The binder, an antibody Fv, covered a surface of profilin formed by the N-terminal and C-terminal helices and an adjoining strand and loop. Profilin, the target, is a small eukaryotic protein that binds actin monomers. All structures and binding outcomes described here were computed, and none was tested by experiment.

Target sequence: MSWQTYVDSNLVGTNDVKYAAICGHDGSIWAKSENWNVTQGEVSSLLKNFDDAGSLAMSGLILGGDKFFYLSGDSSVIRGKKGANGVHIAKTKSALIIAKYEEPTQPNRCASVVEALADYLKDQGY

Starting Fv: VH: EVQLVQSGAEVKKPGASVKVSCKASGYTFTDSAMHWVRQAPGQGLEWIGGIDAKYRPPYYRRKFQGRVTMTADTSTSTVYMELSSLRSEDTAVYYCARQNVKRYNYRNGFDYWGQGTLVTVSS VL: DVQVTQSPSSLSASVGDRVTITCRSSQSIYYRLLRITFSWYLHKPGKAPQLLIYDNSKRASGVPDRFSGSGSGTDFTLTISSLQPEDFATYYCLQVGLPPATFGQGTKVEIK

Folding the sequences together gives this model.
Amino acid sequence: MSWQTYVDSNLVGTNDVKYAAICGHDGSIWAKSENWNVTQGEVSSLLKNFDDAGSLAMSGLILGGDKFFYLSGDSSVIRGKKGANGVHIAKTKSALIIAKYEEPTQPNRCASVVEALADYLKDQGY
Amino acid sequence: EVQLVQSGAEVKKPGASVKVSCKASGYTFTDSAMHWVRQAPGQGLEWIGGIDAKYRPPYYRRKFQGRVTMTADTSTSTVYMELSSLRSEDTAVYYCARQNVKRYNYRNGFDYWGQGTLVTVSS
Amino acid sequence: DVQVTQSPSSLSASVGDRVTITCRSSQSIYYRLLRITFSWYLHKPGKAPQLLIYDNSKRASGVPDRFSGSGSGTDFTLTISSLQPEDFATYYCLQVGLPPATFGQGTKVEIK
Repeated sequence: MSWQTYVDSNLVGTNDVKYAAICGHDGSIWAKSENWNVTQGEVSSLLKNFDDAGSLAMSGLILGGDKFFYLSGDSSVIRGKKGANGVHIAKTKSALIIAKYEEPTQPNRCASVVEALADYLKDQGY
Repeated sequence: EVQLVQSGAEVKKPGASVKVSCKASGYTFTDSAMHWVRQAPGQGLEWIGGIDAKYRPPYYRRKFQGRVTMTADTSTSTVYMELSSLRSEDTAVYYCARQNVKRYNYRNGFDYWGQGTLVTVSS
Repeated sequence: DVQVTQSPSSLSASVGDRVTITCRSSQSIYYRLLRITFSWYLHKPGKAPQLLIYDNSKRASGVPDRFSGSGSGTDFTLTISSLQPEDFATYYCLQVGLPPATFGQGTKVEIK
């Protein structure tokens, strides 16, 4: 069993997530969708500003080369949007789950899947 | 033809460490994850942990966390499992098992297994 | 951890019998949102386990069609439609879709 299993089966495989990544808090990518070009630099920048709603509101989020408008967030969740597409991001003790959704997927279905996995990883001590 | 060939049987004393190897052939090594499974005498199968051949951290079952280390050597297509601070209850046959994680052909199952390595821990 | 309960622990059967083995997962709160996936293995003493079913219901290459897997929710089943002499073995289910992977306790199928 691998971190790629979470991405492929528990995120993308639900059909409520188009692309996903799971990362460490140092920005390292533990697993990601092969066709999504999320970089360590993008993840590190997001982590640096995770609790800075003002900075995120001014500059947005860059993931996979796309810029997303900051919608909302708190210490454990960030939501971003680019037109009908968007991202839902959940932070656990040691991991960061990043998911992109696209039409016709609804944002709340993506959120539910991502946050269910985040809760499960917290229970596993991550 | 996919083959997983494990290192030979080991006899160890309590407190020692053992390192079991699993050499893969007949497929693209980086398209797979390798899992380690053991069976103690009279017991069922027990999953220990797994490692992808790519740059990803291993994932260990919690009861083995701190005693097990899994590594992969892509140049020799070999995965290693090292178990430290051995106890008599660690006496078991240890298997490596392959999971196909290739893009567009991801499968949840261990399709090829090594022949097993008996590790005996006795004083 | 997802806990897996496999039943029965043993059974006696004759050649030609229909045999059913069940695995039940403990992960009820998240099972509709988090994917739970089972595989099934045959294991004989002195040999490595052999994959029979992956992804809940898909037969592995070379596995006879008398073996089938099914399941919904938290309950998953391996069925052998007509038991053959080579099928006397111990069978294990494995939850693999939601790490950590978890084996059932095993079902020993013995000749009557």

Residues were numbered sequentially along each chain. Binder residues carry the prefix VH or VL, and those without a prefix belong to profilin. In the starting model, VH His35 and VL Pro99 lay against Met1, CDR-H2 covered Trp3 and Trp30, and CDR-L1 rested on the C-terminal helix around Ala116. Each design was made from, and compared with, the best sequence up to that point, termed the parent sequence.

The first design, VL L33V, was likely a wash. VL Leu33 had rested on Ala116, and valine kept that contact while also reaching Val113. A smaller aliphatic side chain apparently served this nonpolar patch equally well, and the parent sequence was retained.

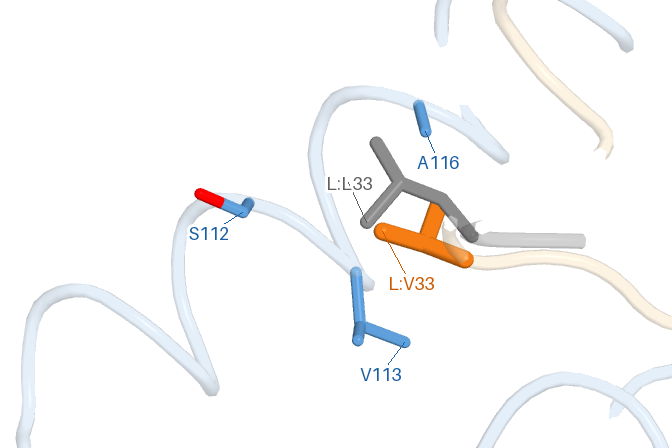
VL L33V is shown with the old side chain in gray, the new one in orange, and profilin Ser112, Val113 and Ala116 in blue. In every panel, a dashed line is a polar contact in that particular model; the description keeps to bonds found in a majority of the models.

Combining VH Y104E with VL L33G was expected to leave binding about as it was. The glutamate did not replace the tyrosine's hydrogen bond to Asn35, and the glycine left Ala116 and only grazed Thr14. Contacts from VH Arg62 to Gln124 and from VH Tyr106 to Asp8 also lapsed. A new salt bridge between VL Arg32 and Asp119 may have offset these losses. Neither mutation was kept.

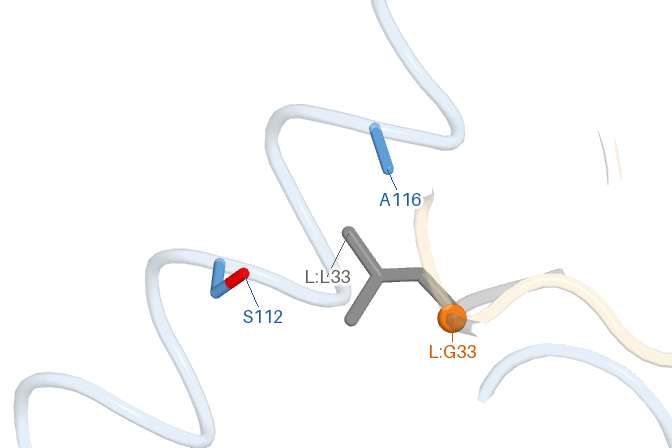
VL L33G is shown beside profilin Ser112 and Ala116.

In the VL G97Y variant, predicted recognition of profilin was far poorer than in the parent sequence. The backbone of this CDR-L3 glycine had formed a hydrogen bond with Asn10. The variant could not be placed reliably on the target, but a tyrosine plausibly crowded the N-terminal helix or disfavored a backbone conformation that glycine adopts easily.

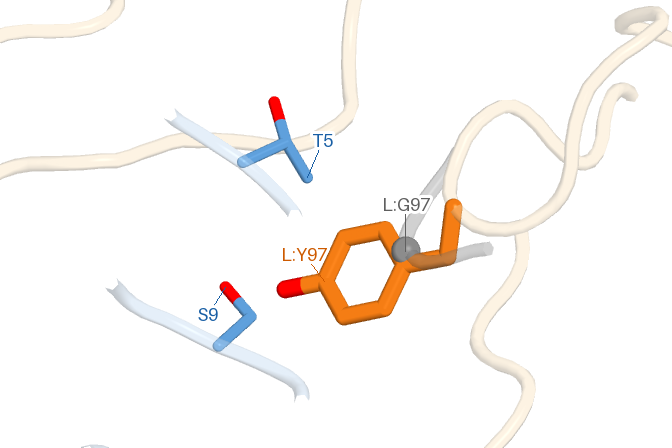
VL G97Y is shown beside profilin Thr5 and Ser9.

When VL L33G alone was compared with the parent sequence, the predicted advantage in binding went to the parent. The mutation removed the side chain that had covered Ala116, and no dependable model of the complex emerged. Since valine had been tolerated, nonpolar contact here seemed useful, although its loss had apparently been compensated in the presence of VH Y104E.

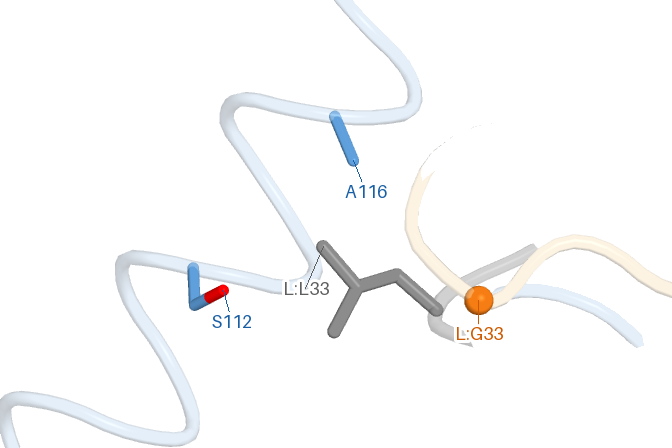
VL L33G is shown with profilin Ser112 and Ala116.

Carrying VH Y59T and VL G97E, the modelled complex appeared far less stable than that of the parent sequence. VH Tyr59 had lain among Trp3, Tyr6 and Tyr126 and hydrogen-bonded to Tyr6, while VL Gly97 had bonded to Asn10. The binding geometry became uncertain. Removing the aromatic ring and adding a charged side chain at the glycine could both have contributed.

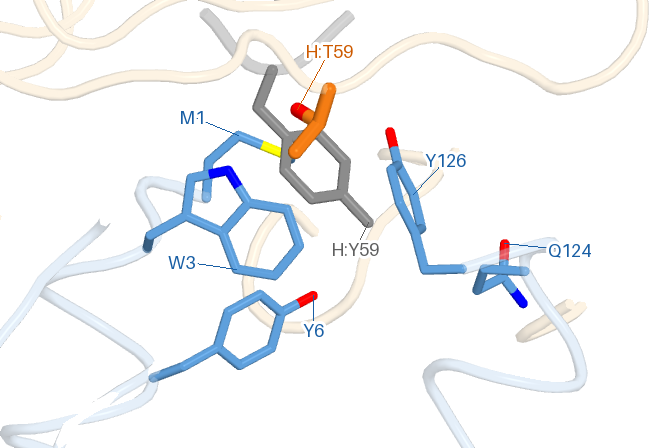
VH Y59T is shown among profilin Met1, Trp3, Tyr6, Gln124 and Tyr126.

The predicted effect of VL P99D on binding was to weaken it. This CDR-L3 proline had nestled against Met1, Thr5 and Tyr6, with backbone hydrogen bonds to Tyr6 and Tyr120. The aspartate's contacts could not be assigned with confidence, but burying a carboxylate in such largely nonpolar surroundings was probably costly.

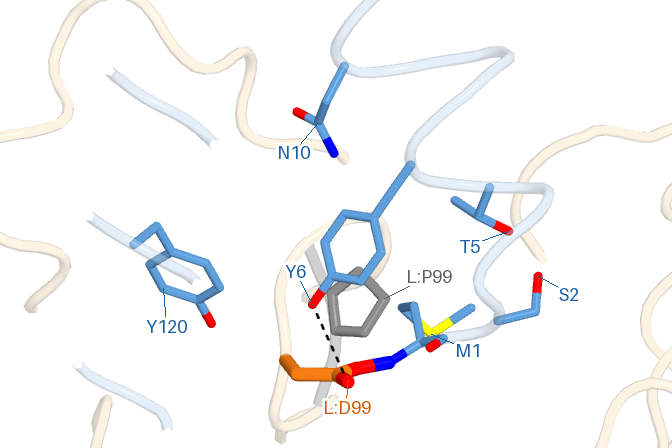
VL P99D is shown among profilin Met1, Thr5, Tyr6 and Tyr120.

VL Q27P likely made little difference. Neither glutamine nor proline made a persistent contact with profilin from this CDR-L1 position, and the loop apparently accommodated the more rigid residue. The mutation was not carried forward.

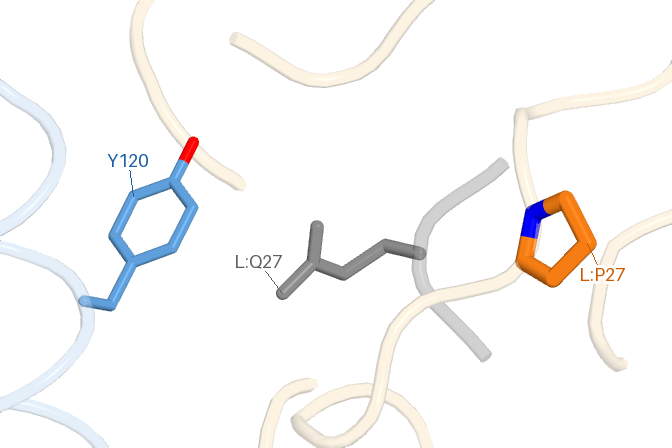
VL Q27P is shown with profilin Tyr120.

VH P57G was expected to weaken binding. The proline ring in CDR-H2 had leaned on Trp3 and Trp30, whereas the glycine variant had no well-defined position on the target. Glycine offers the indole rings no side chain and makes a loop more flexible, and either effect might have been responsible.

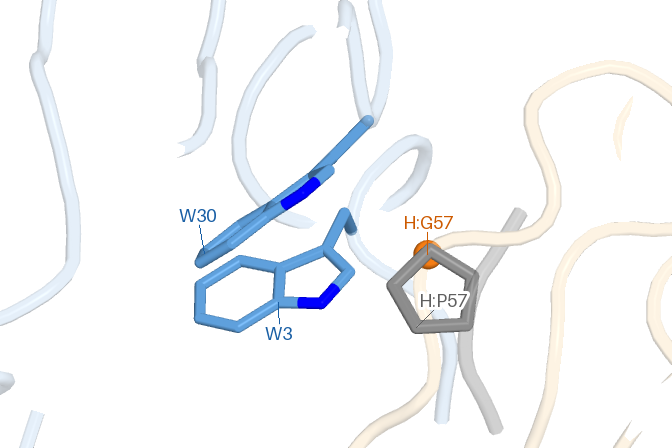
VH P57G is shown beside profilin Trp3 and Trp30.

In the VL P100A variant, computed recognition of profilin roughly equalled that of the parent sequence. The proline had only brushed Tyr120 and Gln124, and alanine remained in marginal contact with Gln124. The Fv shifted, however: VH Tyr59 exchanged its contacts with Tyr6 for contacts with Met1, VH His35 lost its hydrogen bond to the Met1 backbone, and VH Val101 met Ser2. These changes seemed to cancel, and the parent sequence stood.

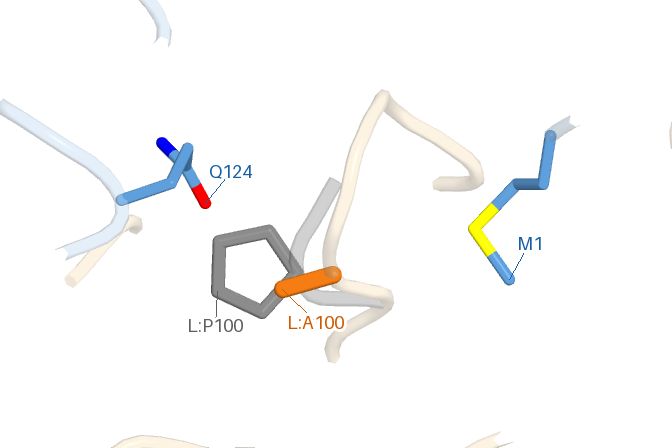
VL P100A is shown near profilin Met1 and Gln124, with the old binder superimposed on the new pose.

Between VH Y59T alone and the parent sequence, predicted binding favored the parent. No reliable complex was obtained, but threonine was presumably too short to replace a ring lying among Trp3, Tyr6 and Tyr126. The setback was smaller than when VL G97E had accompanied it, which suggested that the glutamate had done additional harm.

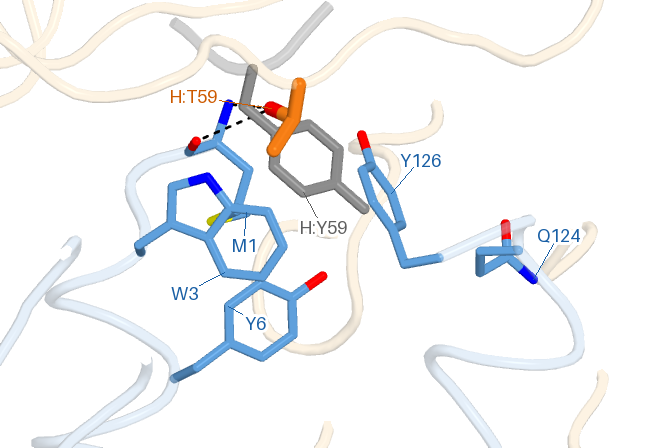
VH Y59T is shown with profilin Trp3, Tyr6 and Tyr126.

With VL P99M, the modelled complex appeared more stable than that of the parent sequence. Methionine preserved the backbone hydrogen bonds to Tyr6 and Tyr120 and the packing against Met1 and Tyr6, giving up Thr5 but extending to Ser2 and Trp3. Its long, flexible, nonpolar side chain probably filled this site better than proline, without the charge of aspartate. Elsewhere, VH Gln99 met Met1, VL Tyr31 met Tyr120 and VL Arg35 hydrogen-bonded to Ser9, while VH Tyr59 released Tyr6 and VL Gly97 released Asn10. This design became the parent sequence.

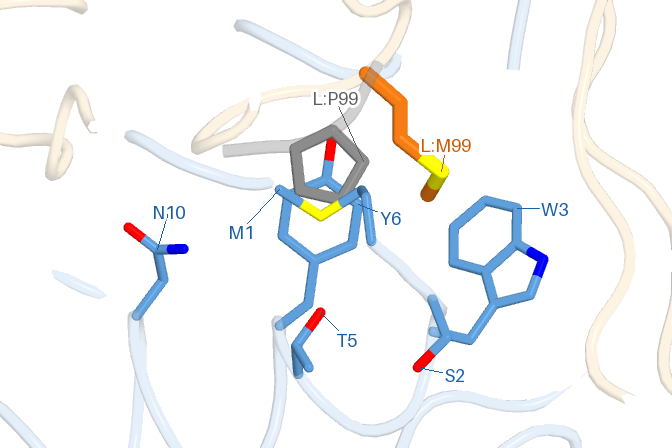
VL P99M is shown among profilin Met1, Ser2, Trp3, Thr5 and Tyr6.

What VH R56Y and VH N108S together did to predicted binding was weaken it sharply. In the parent sequence, VH Arg56 lay along Trp30 and hydrogen-bonded to its backbone, whereas VH Asn108 had no lasting target contact. The variant's placement was unresolved. Loss of the arginine's contacts was a plausible cause, but an indirect effect of the serine on CDR-H3 could not be excluded.

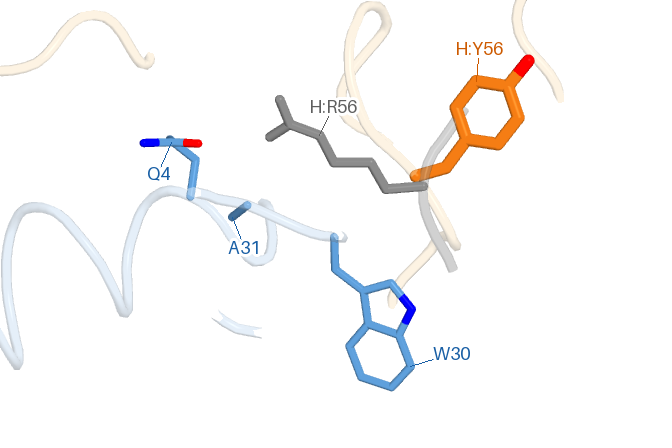
VH R56Y is shown beside profilin Gln4, Trp30 and Ala31.

VH P57T with VH R103Y was likely a large improvement. The proline had touched Trp30 and made a backbone hydrogen bond to Trp3, and threonine packed against both tryptophans. In CDR-H3, the arginine's contact with Glu34 gave way to tyrosine packing against Asp8. VH Tyr55 also settled onto Ile29, Trp30 and Ala31 as VH Arg56 withdrew from Trp30. Broader nonpolar coverage of this patch may have explained the gain, although neither mutation was tested alone. Both joined VL P99M in the parent sequence.

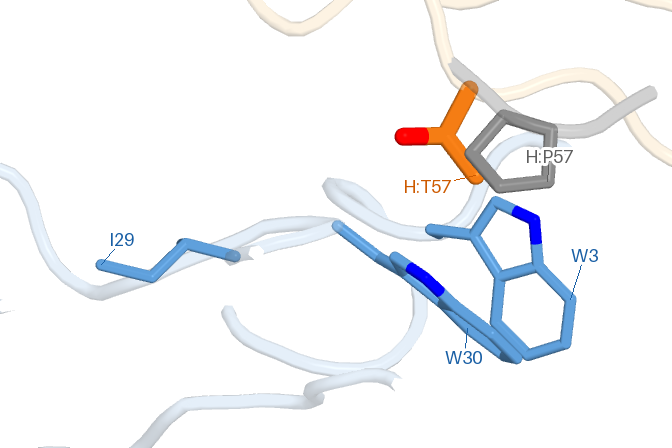
VH P57T is shown beside profilin Trp3, Ile29 and Trp30.

The pairing of VH Y106S and VL M99L was expected to reduce binding. VH Tyr106 had spanned Thr5, Asp8 and Ser9 on the N-terminal helix, while serine scarcely reached the first two. Leucine retained the methionine's contacts except that with Trp3, and VH Tyr103 lost Asp8. Both replacements had less reach, so either could have been responsible, and neither was kept.

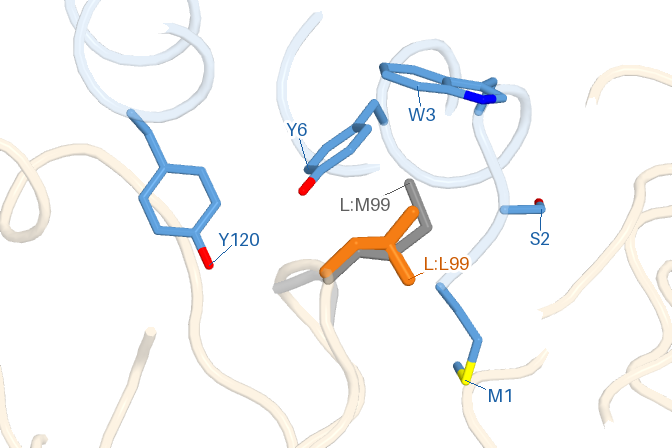
VL M99L is shown among profilin Met1, Ser2, Trp3, Tyr6 and Tyr120.

In the design bearing VH Y55N and VH Y106R, predicted recognition was poorer than in the parent sequence. Asparagine traded the ring's packing over Ile29, Trp30 and Ala31 for hydrogen bonds to Gln4 and the Trp30 backbone. Arginine kept Thr5 and formed a salt bridge with Asp8 but lost Ser9, and VL Leu34 parted from Ala116. The new polar interactions, which must compete with water, apparently did not repay the combined loss of packing.

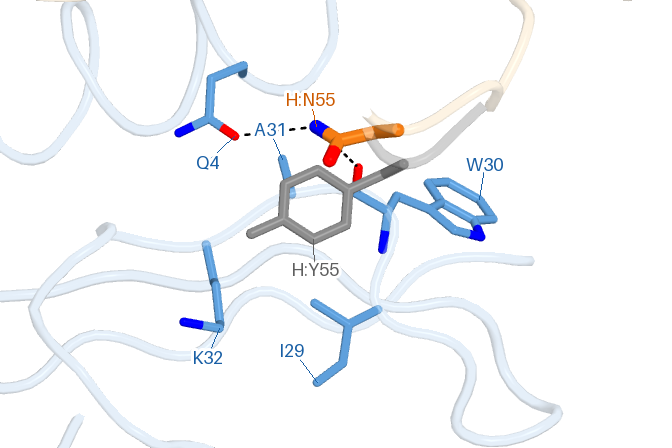
VH Y55N is shown beside profilin Gln4, Ile29, Trp30 and Ala31.

The best design overall carried VH P57T, VH R103Y and VL P99M. Its interface was modelled with confidence, and its predicted binding was far better than that of the starting Fv.

Final Fv: VH: EVQLVQSGAEVKKPGASVKVSCKASGYTFTDSAMHWVRQAPGQGLEWIGGIDAKYRTPYYRRKFQGRVTMTADTSTSTVYMELSSLRSEDTAVYYCARQNVKYYNYRNGFDYWGQGTLVTVSS VL: DVQVTQSPSSLSASVGDRVTITCRSSQSIYYRLLRITFSWYLHKPGKAPQLLIYDNSKRASGVPDRFSGSGSGTDFTLTISSLQPEDFATYYCLQVGLMPATFGQGTKVEIK

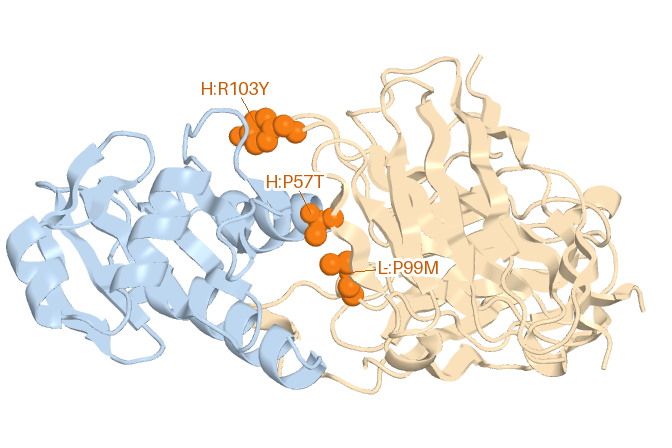
The final complex is shown with profilin in pale blue, the Fv in pale orange, and the side chains that differ from the start as orange spheres.

Taken together, the predictions favored close packing by uncharged side chains around profilin's N-terminus and its neighboring aromatic residues. At VL position 99 they preferred a long, nonpolar methionine reaching Met1, Trp3 and Tyr6, with VH His35 and VH Gln99 holding the Met1 backbone. In CDR-H2 they favored a ring at VH position 59 against Trp3 and Tyr126, and a compact side chain such as threonine at VH position 57 against Trp3 and Trp30. Tyrosines at VH positions 55, 103 and 106 covered the Trp30 patch and the N-terminal helix, although their support, like that for the threonine, came only from paired mutations. On the C-terminal helix, VL Leu33, VL Leu34 and VL Leu98 supplied aliphatic contacts, and valine also sufficed at VL position 33.

The predictions disfavored a bulky or acidic replacement for VL Gly97, aspartate at VL position 99, and glycine introduced alone at VH position 57 or VL position 33. They also went against VH R56Y paired with VH N108S, and against designs that exchanged interface tyrosines for small polar or charged residues, even when new hydrogen bonds or a salt bridge formed.